Antibody substitutions against a DUF5615 family PIN-like protein

The target is a DUF5615 family PIN-like protein from Halobacteria, possibly a single domain of it. The binder, an antibody Fv, sits mainly on the helices, strand and loops near the target's C-terminus.

Target: MARVQFLADEHIPGPFLTAVDSLGYEVLRVKDEFSEGTADRRLLEFGRETGRVVLTCDTRFTIVDNDIVTDHGGVIYADQAFLQTNPEDAANGIDRIATTMPADEIIENEFYLSDWV

Starting antibody: VH: QVQLQQPGAELVKPGASVKLSCKASGYTYESDQMHWVKQRPGRGLEWIGRILPFSGRTAYNEKFKSKATLTVDKPSSTAYMALSSLTSADSAVYYCARLGLSPKDLSLYWGQGTTLTVSS VL: QAVVTQESALTTSPGETVTLTCRSSTGAVGESYFPNWVQEKPDHLFTGLIGGISNRSPGVPARFSGSLIGDKAALTITGGQTEDEAIYFCALSRGRHMVFGGGTKLTVL

The predicted pose of the binder on its target:
Amino acid sequence: MARVQFLADEHIPGPFLTAVDSLGYEVLRVKDEFSEGTADRRLLEFGRETGRVVLTCDTRFTIVDNDIVTDHGGVIYADQAFLQTNPEDAANGIDRIATTMPADEIIENEFYLSDWV
Amino acid sequence: QVQLQQPGAELVKPGASVKLSCKASGYTYESDQMHWVKQRPGRGLEWIGRILPFSGRTAYNEKFKSKATLTVDKPSSTAYMALSSLTSADSAVYYCARLGLSPKDLSLYWGQGTTLTVSS
Amino acid sequence: QAVVTQESALTTSPGETVTLTCRSSTGAVGESYFPNWVQEKPDHLFTGLIGGISNRSPGVPARFSGSLIGDKAALTITGGQTEDEAIYFCALSRGRHMVFGGGTKLTVL
Repeated sequence: MARVQFLADEHIPGPFLTAVDSLGYEVLRVKDEFSEGTADRRLLEFGRETGRVVLTCDTRFTIVDNDIVTDHGGVIYADQAFLQTNPEDAANGIDRIATTMPADEIIENEFYLSDWV
Repeated sequence: QVQLQQPGAELVKPGASVKLSCKASGYTYESDQMHWVKQRPGRGLEWIGRILPFSGRTAYNEKFKSKATLTVDKPSSTAYMALSSLTSADSAVYYCARLGLSPKDLSLYWGQGTTLTVSS
Repeated sequence: QAVVTQESALTTSPGETVTLTCRSSTGAVGESYFPNWVQEKPDHLFTGLIGGISNRSPGVPARFSGSLIGDKAALTITGGQTEDEAIYFCALSRGRHMVFGGGTKLTVL
């Protein structure tokens, strides 16, 4: 049973999230929890506070207010086009991260899904 | 594979600062982590901290947070560790070590180390 | 404040199998800690051997293998050789931090 939980940015495609869910991972969607236009800093803070790793297509997501955001609950960067065209392969990449790394090692770290596909 | 190049030695005076470099070449993954490690003569290894090369995000061993500052220059693929207010206790060999984080390669790759001597 | 514990010294002979272990005071390897095994040979030559529980690094001889024994990381050298005489460090990562064990000095007689 997977223990890693995710927070999906509003730009993450639904078919990919369905594939991740079918592998047994809990995913909260930003659109279900926050108003439209919520700042990335608040999403990073919520992920950290709730123990959820952020899934995003924005490779600049953790670079907010100029420099360095040192506190987050973990981030996985993905290419949106790949998620749209290869949702099952992308979800298998999530599963490889989560089964290779302990949940506590994924938390507060940054991964690039392309390295794991 | 990644290869890490470090200067072999640095000689500095007490009270000064130094900036140690670690140049990466060869294939790297964006999920990789760059770690810095201290080894004193006849002693084990102390983890100083790590930097995520893409975002520049750092984490430090509490013991070193007021001593070391980690940065990265992405265009040159070079990581740096600045050590401040040097004393003889800072004399050691300092390694950079890159943790591979991909399904094909989970290895720690090591530089050859820089011998730092702090002497008046 | 995790403490990473390894055997301080082990002795083996050529052709024999030896197992080194590594544990954390604050959690299980595999569930909480991501392990790495590292070999130090003379003149400060460090080589990564095993990443994660069992992923052998490129170029590392097949006699080196990694596993879990209960909550510990284990490094097994099957059919050890004289050139395997070295100090072996375990590094355990959790979250943003890494901790090294004290190292195991392996003597091959």

All structures and outcomes here are computed, not measured, and each change in binding is a prediction of how well the interface holds. Each variant is built from, and compared with, the incumbent, the best design so far. Numbering is sequential along each chain. Antibody residues carry VH or VL, and all others are the target's.

1. What do VH R50->Y and VH S55->A do in CDR-H2? The variant is far less likely to bind, by the model. The tyrosine keeps the arginine's hydrogen bond to N109, but alanine lacks the hydroxyl that bonded to E110, and VL R96 loses its salt bridge with E108. Removing a positive charge and a hydrogen-bond donor beside this acidic stretch plausibly costs more than a new bond from VH R57 to Y77 repays.

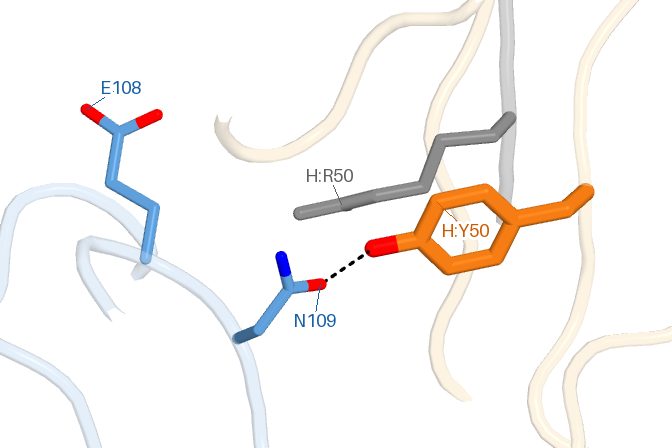
VH R50->Y is shown with target E108 and N109, with the old side chain gray, the new one orange and the target's residues blue. Dashes in these pictures mark polar contacts in a single prediction; a bond that most other predictions lack is treated as absent in the text.

2. How do VH L52->N and VH G56->W fare in the same loop? They underperform in silico. The leucine rested against E110, whereas the more polar asparagine only grazes Y112. The tryptophan finds no lasting contact where glycine brushed I68, so packing appears to be lost with nothing gained from the added bulk.

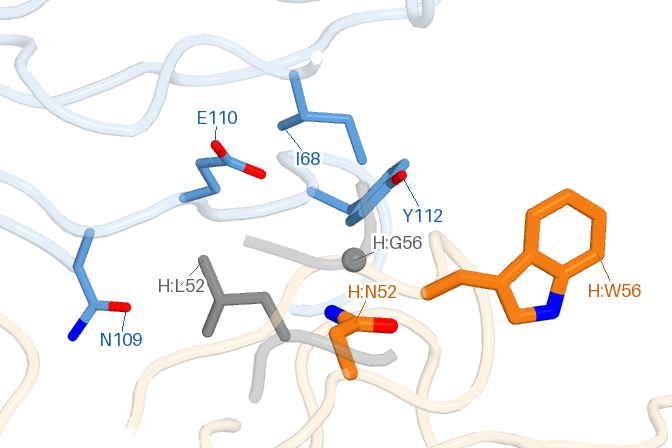
VH L52->N and VH G56->W are shown with target I68, N109, E110 and Y112.

3. What follows from VH Y29->T in CDR-H1 with VH L101->P in CDR-H3? The calculation strongly disfavors the pair and gives no reliable pose. In the incumbent, the tyrosine lies against D115, while the leucine packs on M101 and bonds to W116 through its backbone. Threonine has less reach, and proline restricts the backbone and lacks an amide hydrogen, so either could be responsible.

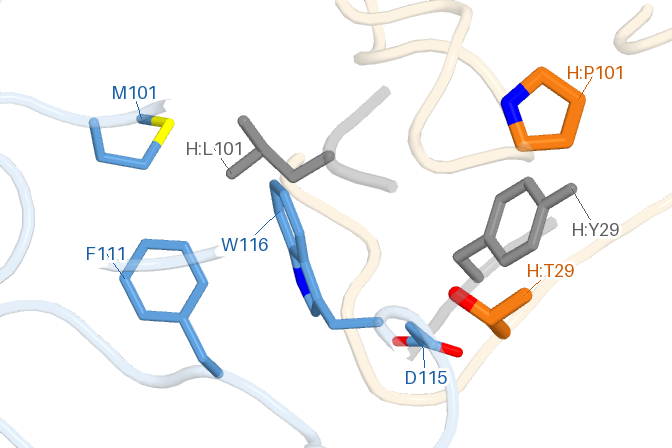
VH L101->P and VH Y29->T, laid onto the earlier design's pose, are shown with target M101, F111, D115 and W116.

4. What about VH L52->I and VH F54->Y in CDR-H2? This variant underperforms badly in silico, with no dependable placement. The original leucine packs against E110, and the phenylalanine against T59 and Y112. Both changes are chemically modest, so there may be little room for a shifted branch or an extra hydroxyl.

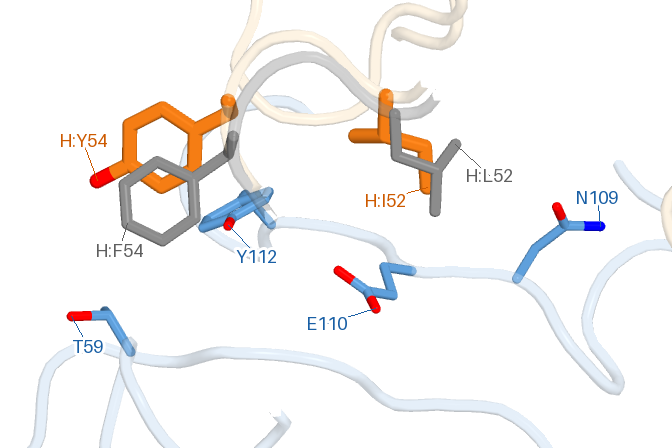
VH F54->Y and VH L52->I, laid onto the earlier design's pose, are shown with target T59, N109, E110 and Y112.

5. Where do VH E30->A, VH L52->N and, in CDR-L1, VL F34->L lead? By the model, binding becomes much less likely. The alanine preserves the contacts with Y112 and D115, and the new leucine still meets M101, P102 and E105. The asparagine again fails to pack on E110. That is the visible loss, though replacing a ring with a smaller side chain may also matter.

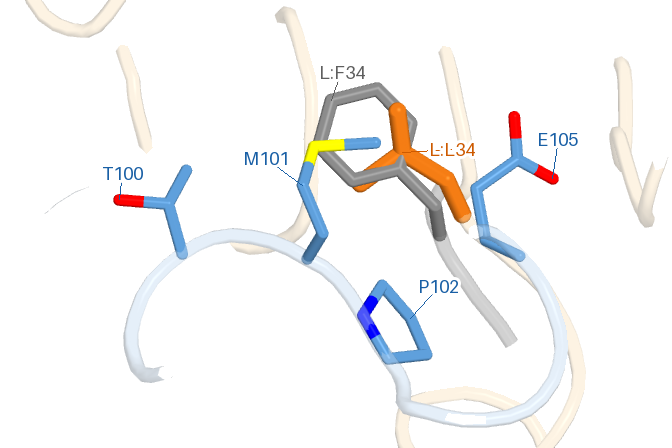
VL F34->L is shown with target T100, M101, P102 and E105.

6. How does the antibody take VH F54->G, VL Y33->K and, in CDR-L3, VL R96->Y? The set is heavily disfavored by the calculation, and its pose is uncertain. Glycine removes the ring that lay on T59 and Y112, and neutral tyrosine cannot reproduce the arginine's salt bridges with D71 and E108. These seem likelier causes than the change at VL Y33, which only skimmed P102.

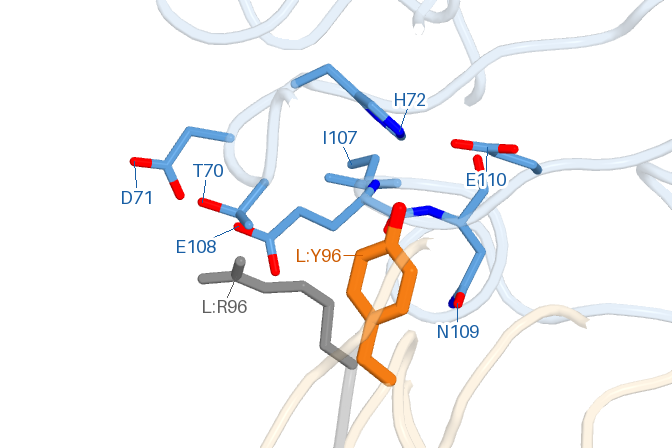
VL R96->Y, laid onto the earlier design's pose, is shown with target T70, D71, H72, I107, E108, N109 and E110.

7. What comes of VH L106->I in CDR-H3 with VL S32->V in CDR-L1? The variant is less likely to bind, by the model. Leucine's packing on T100 fades to a light touch, and VH L101 loses its backbone bond to W116. Valine, like serine, stays at the fringe of P102 and D104, apparently offering nothing to offset a looser CDR-H3.

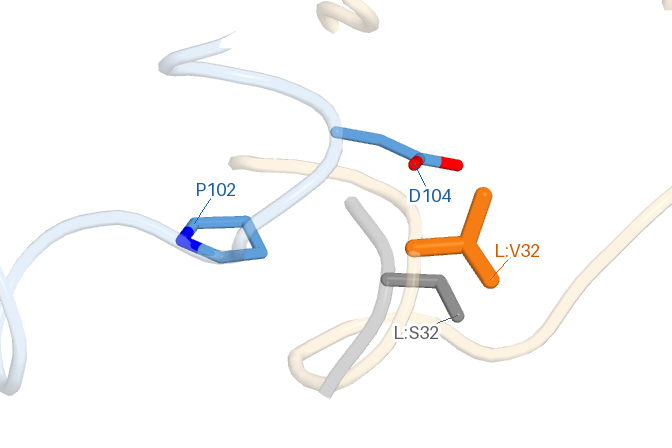
VL S32->V is shown with target P102 and D104.

8. What is the effect of VH F54->L, VL S32->Y and VL Y33->W? Together they underperform in silico. Leucine keeps the contact with Y112 but not T59, and the VL R96 salt bridge with E108 disappears. Both enlarged CDR-L1 residues still only graze P102, suggesting that bulk buys little there.

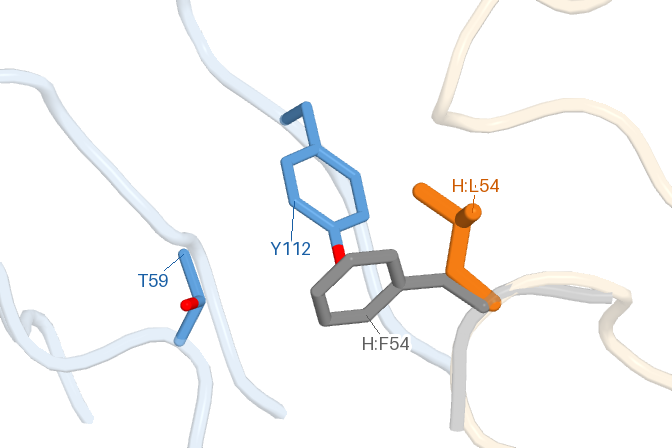
VH F54->L is shown with target T59 and Y112.

9. How do VH E30->H, VH L52->F and VL S32->G compare with the incumbent? The calculation disfavors them by a wide margin and cannot settle on a pose. The glutamate lay on Y112 with its backbone bonded to D115, the leucine packed on E110, and the serine was peripheral. A rigid ring may crowd the leucine's place, though the three effects cannot be separated.

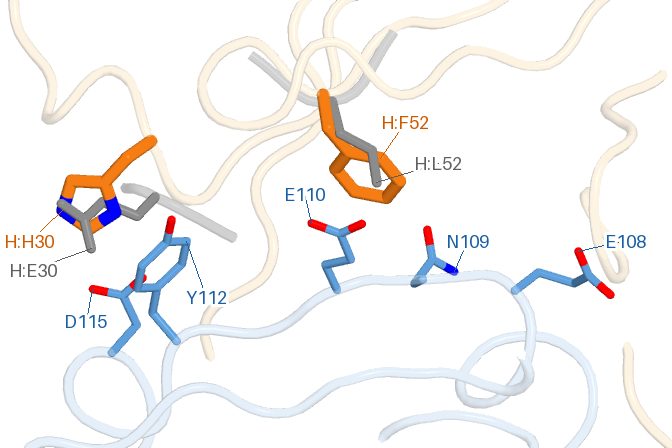
VH E30->H and VH L52->F are shown with target E108, N109, E110, Y112 and D115.

10. What happens with VH Y29->A and VH Q33->F in CDR-H1? The variant is far less likely to bind, by the model, and has no trustworthy pose. Alanine gives up the ring that covered D115. Phenylalanine has no polar group to replace glutamine's hydrogen bond, and could leave N109 short of a partner.

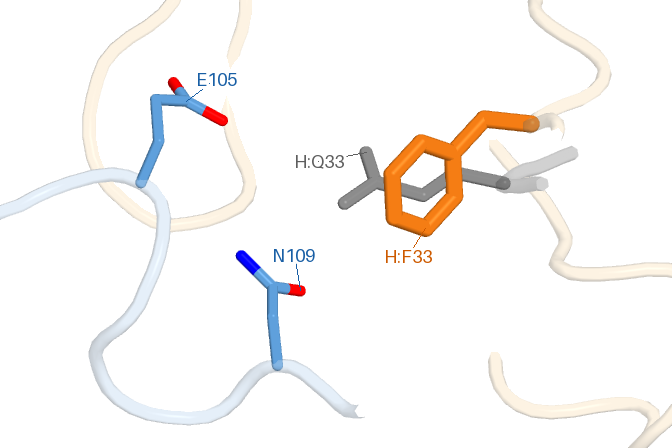
VH Q33->F is shown with target E105 and N109.

11. What if VH L52->I is paired with VL R96->Y? The pair underperforms severely in silico, again without a reliable placement. It reshapes the side chain against E110 and removes the charge facing D71 and E108. Each substitution has already appeared in a losing variant, which casts suspicion on both without isolating either.

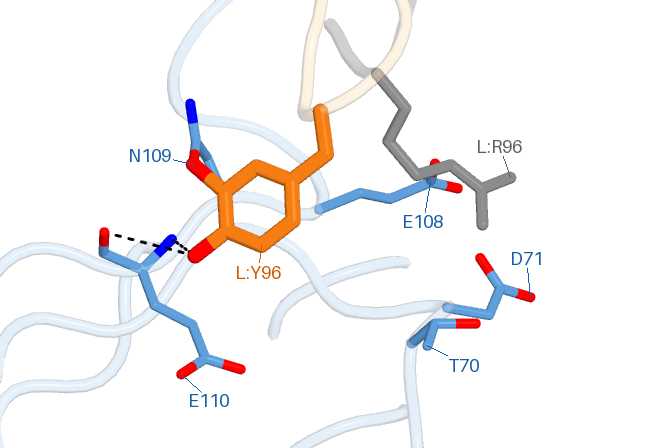
VL R96->Y is shown with target T70, D71, E108, N109 and E110.

12. What results from VH F54->H, VH P103->K in CDR-H3 and VL F34->W? The calculation favors this variant, which becomes the incumbent. Tryptophan keeps the packing on M101, P102 and E105 and adds a hydrogen bond to the T100 backbone, presumably through its ring NH. Lysine, like proline, packs on target R96 and W116, but also forms a backbone-to-backbone bond with D115. Histidine holds Y112 without T59, so that contact seems dispensable. VH L106 gains W116 as VH L101 leaves M101. The new bonds may outweigh the lysine's repulsion from target R96.

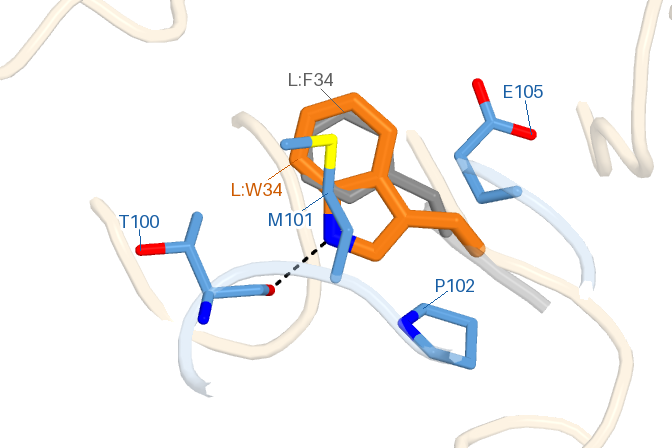
VL F34->W is shown with target T100, M101, P102 and E105.

13. How do VH R57->P in CDR-H2 and VL H97->R in CDR-L3 turn out? They outperform in silico and are carried forward. Proline keeps the packing on I68 but surrenders the arginine's hydrogen bond to T62 and salt bridge with E110. Meanwhile VH S55 bonds to E110, VH R50 reaches the E108 backbone, and VH L101 trades its bond to W116 for packing. Proline may steady CDR-H2 in a useful shape. Neither residue at VL 97 makes lasting contact, although added positive charge could suit the acidic site.

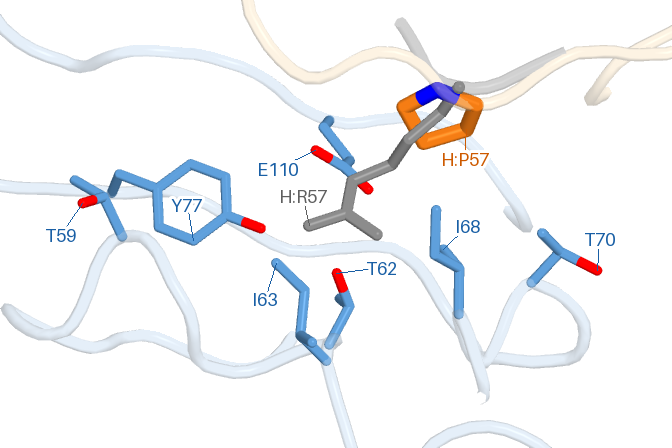
VH R57->P is shown with target T59, T62, I63, I68, T70, Y77 and E110.

14. What do VH L101->I and VH S102->D bring to CDR-H3? The variant is strongly disfavored by the calculation, with no convincing pose. The leucine packed on W116 and the serine on D115. Aspartate would set one negative charge against another, a plausible cause, and isoleucine's branching may also disturb the loop.

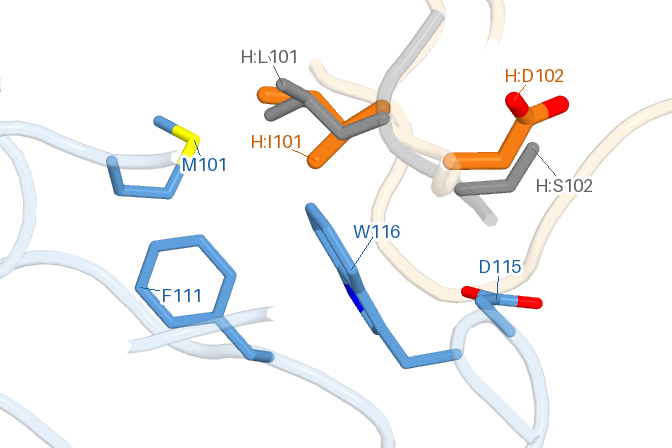
VH L101->I and VH S102->D are shown with target M101, F111, D115 and W116.

15. What about VH G100->V with VH L106->I, also in CDR-H3? This variant is more likely to bind, by the model, and replaces the incumbent. Isoleucine packs on T100 and W116 just as leucine did, and VH S31 gains packing on D115. Valine, like glycine, has no lasting target contact, so the contacts explain little, though it may stiffen the loop. The same isoleucine lost in variant 7, so its value may depend on the accompanying changes.

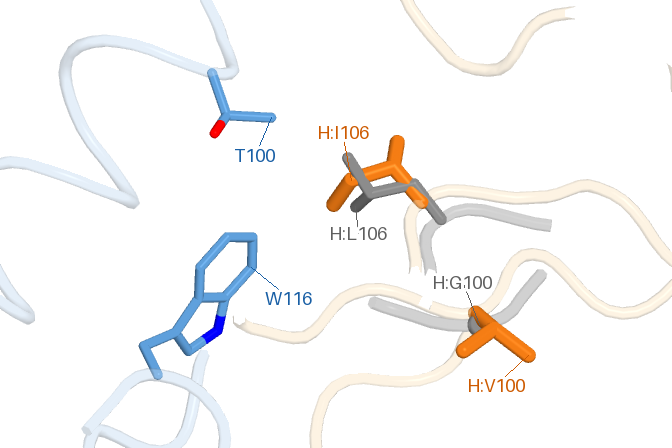
VH L106->I and VH G100->V are shown with target T100 and W116.

The best design is variant 15, which is predicted to bind far better than the start and has a confidently modelled interface. It carries VH F54->H, VH R57->P, VH G100->V, VH P103->K, VH L106->I, VL F34->W and VL H97->R.

Final antibody: VH: QVQLQQPGAELVKPGASVKLSCKASGYTYESDQMHWVKQRPGRGLEWIGRILPHSGPTAYNEKFKSKATLTVDKPSSTAYMALSSLTSADSAVYYCARLVLSKKDISLYWGQGTTLTVSS VL: QAVVTQESALTTSPGETVTLTCRSSTGAVGESYWPNWVQEKPDHLFTGLIGGISNRSPGVPARFSGSLIGDKAALTITGGQTEDEAIYFCALSRGRRMVFGGGTKLTVL

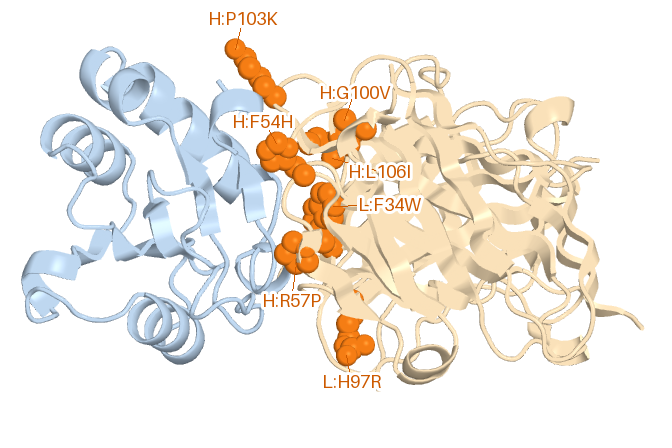
The whole final complex is shown with the target pale blue, the binder pale orange and the side chains that differ from the start as orange spheres.

What does this target want from a binder? No substitution was tested alone, so these preferences are inferred. The predictions favor positive charge and hydrogen bonding along the acidic stretch from D104 to E110. VL R94 pairs with D104 and VL R96 with E108, VL S93 bonds to E105, and the VL G95 backbone bonds to D104, E105 and N109. VH Q33 and VH R50 supply polar partners for N109, and VH S55 a hydroxyl for E110.

Around this polar network they favor close packing: leucine at VH 52 against E110, histidine at VH 54 against Y112, proline at VH 57 against I68, and tryptophan at VL 34 over M101 and P102. VH L101 and VH I106 give W116 aliphatic neighbors, while VH Y29, VH S31, VH S102 and the VH K103 backbone surround D115.

The predictions argue against replacing VH L52 or VH L101, even with isoleucine, shrinking VH Y29, neutralizing VL R96 or placing an acid beside D115. Extra bulk at VH 56, VL 32 or VL 33 shows no computed benefit.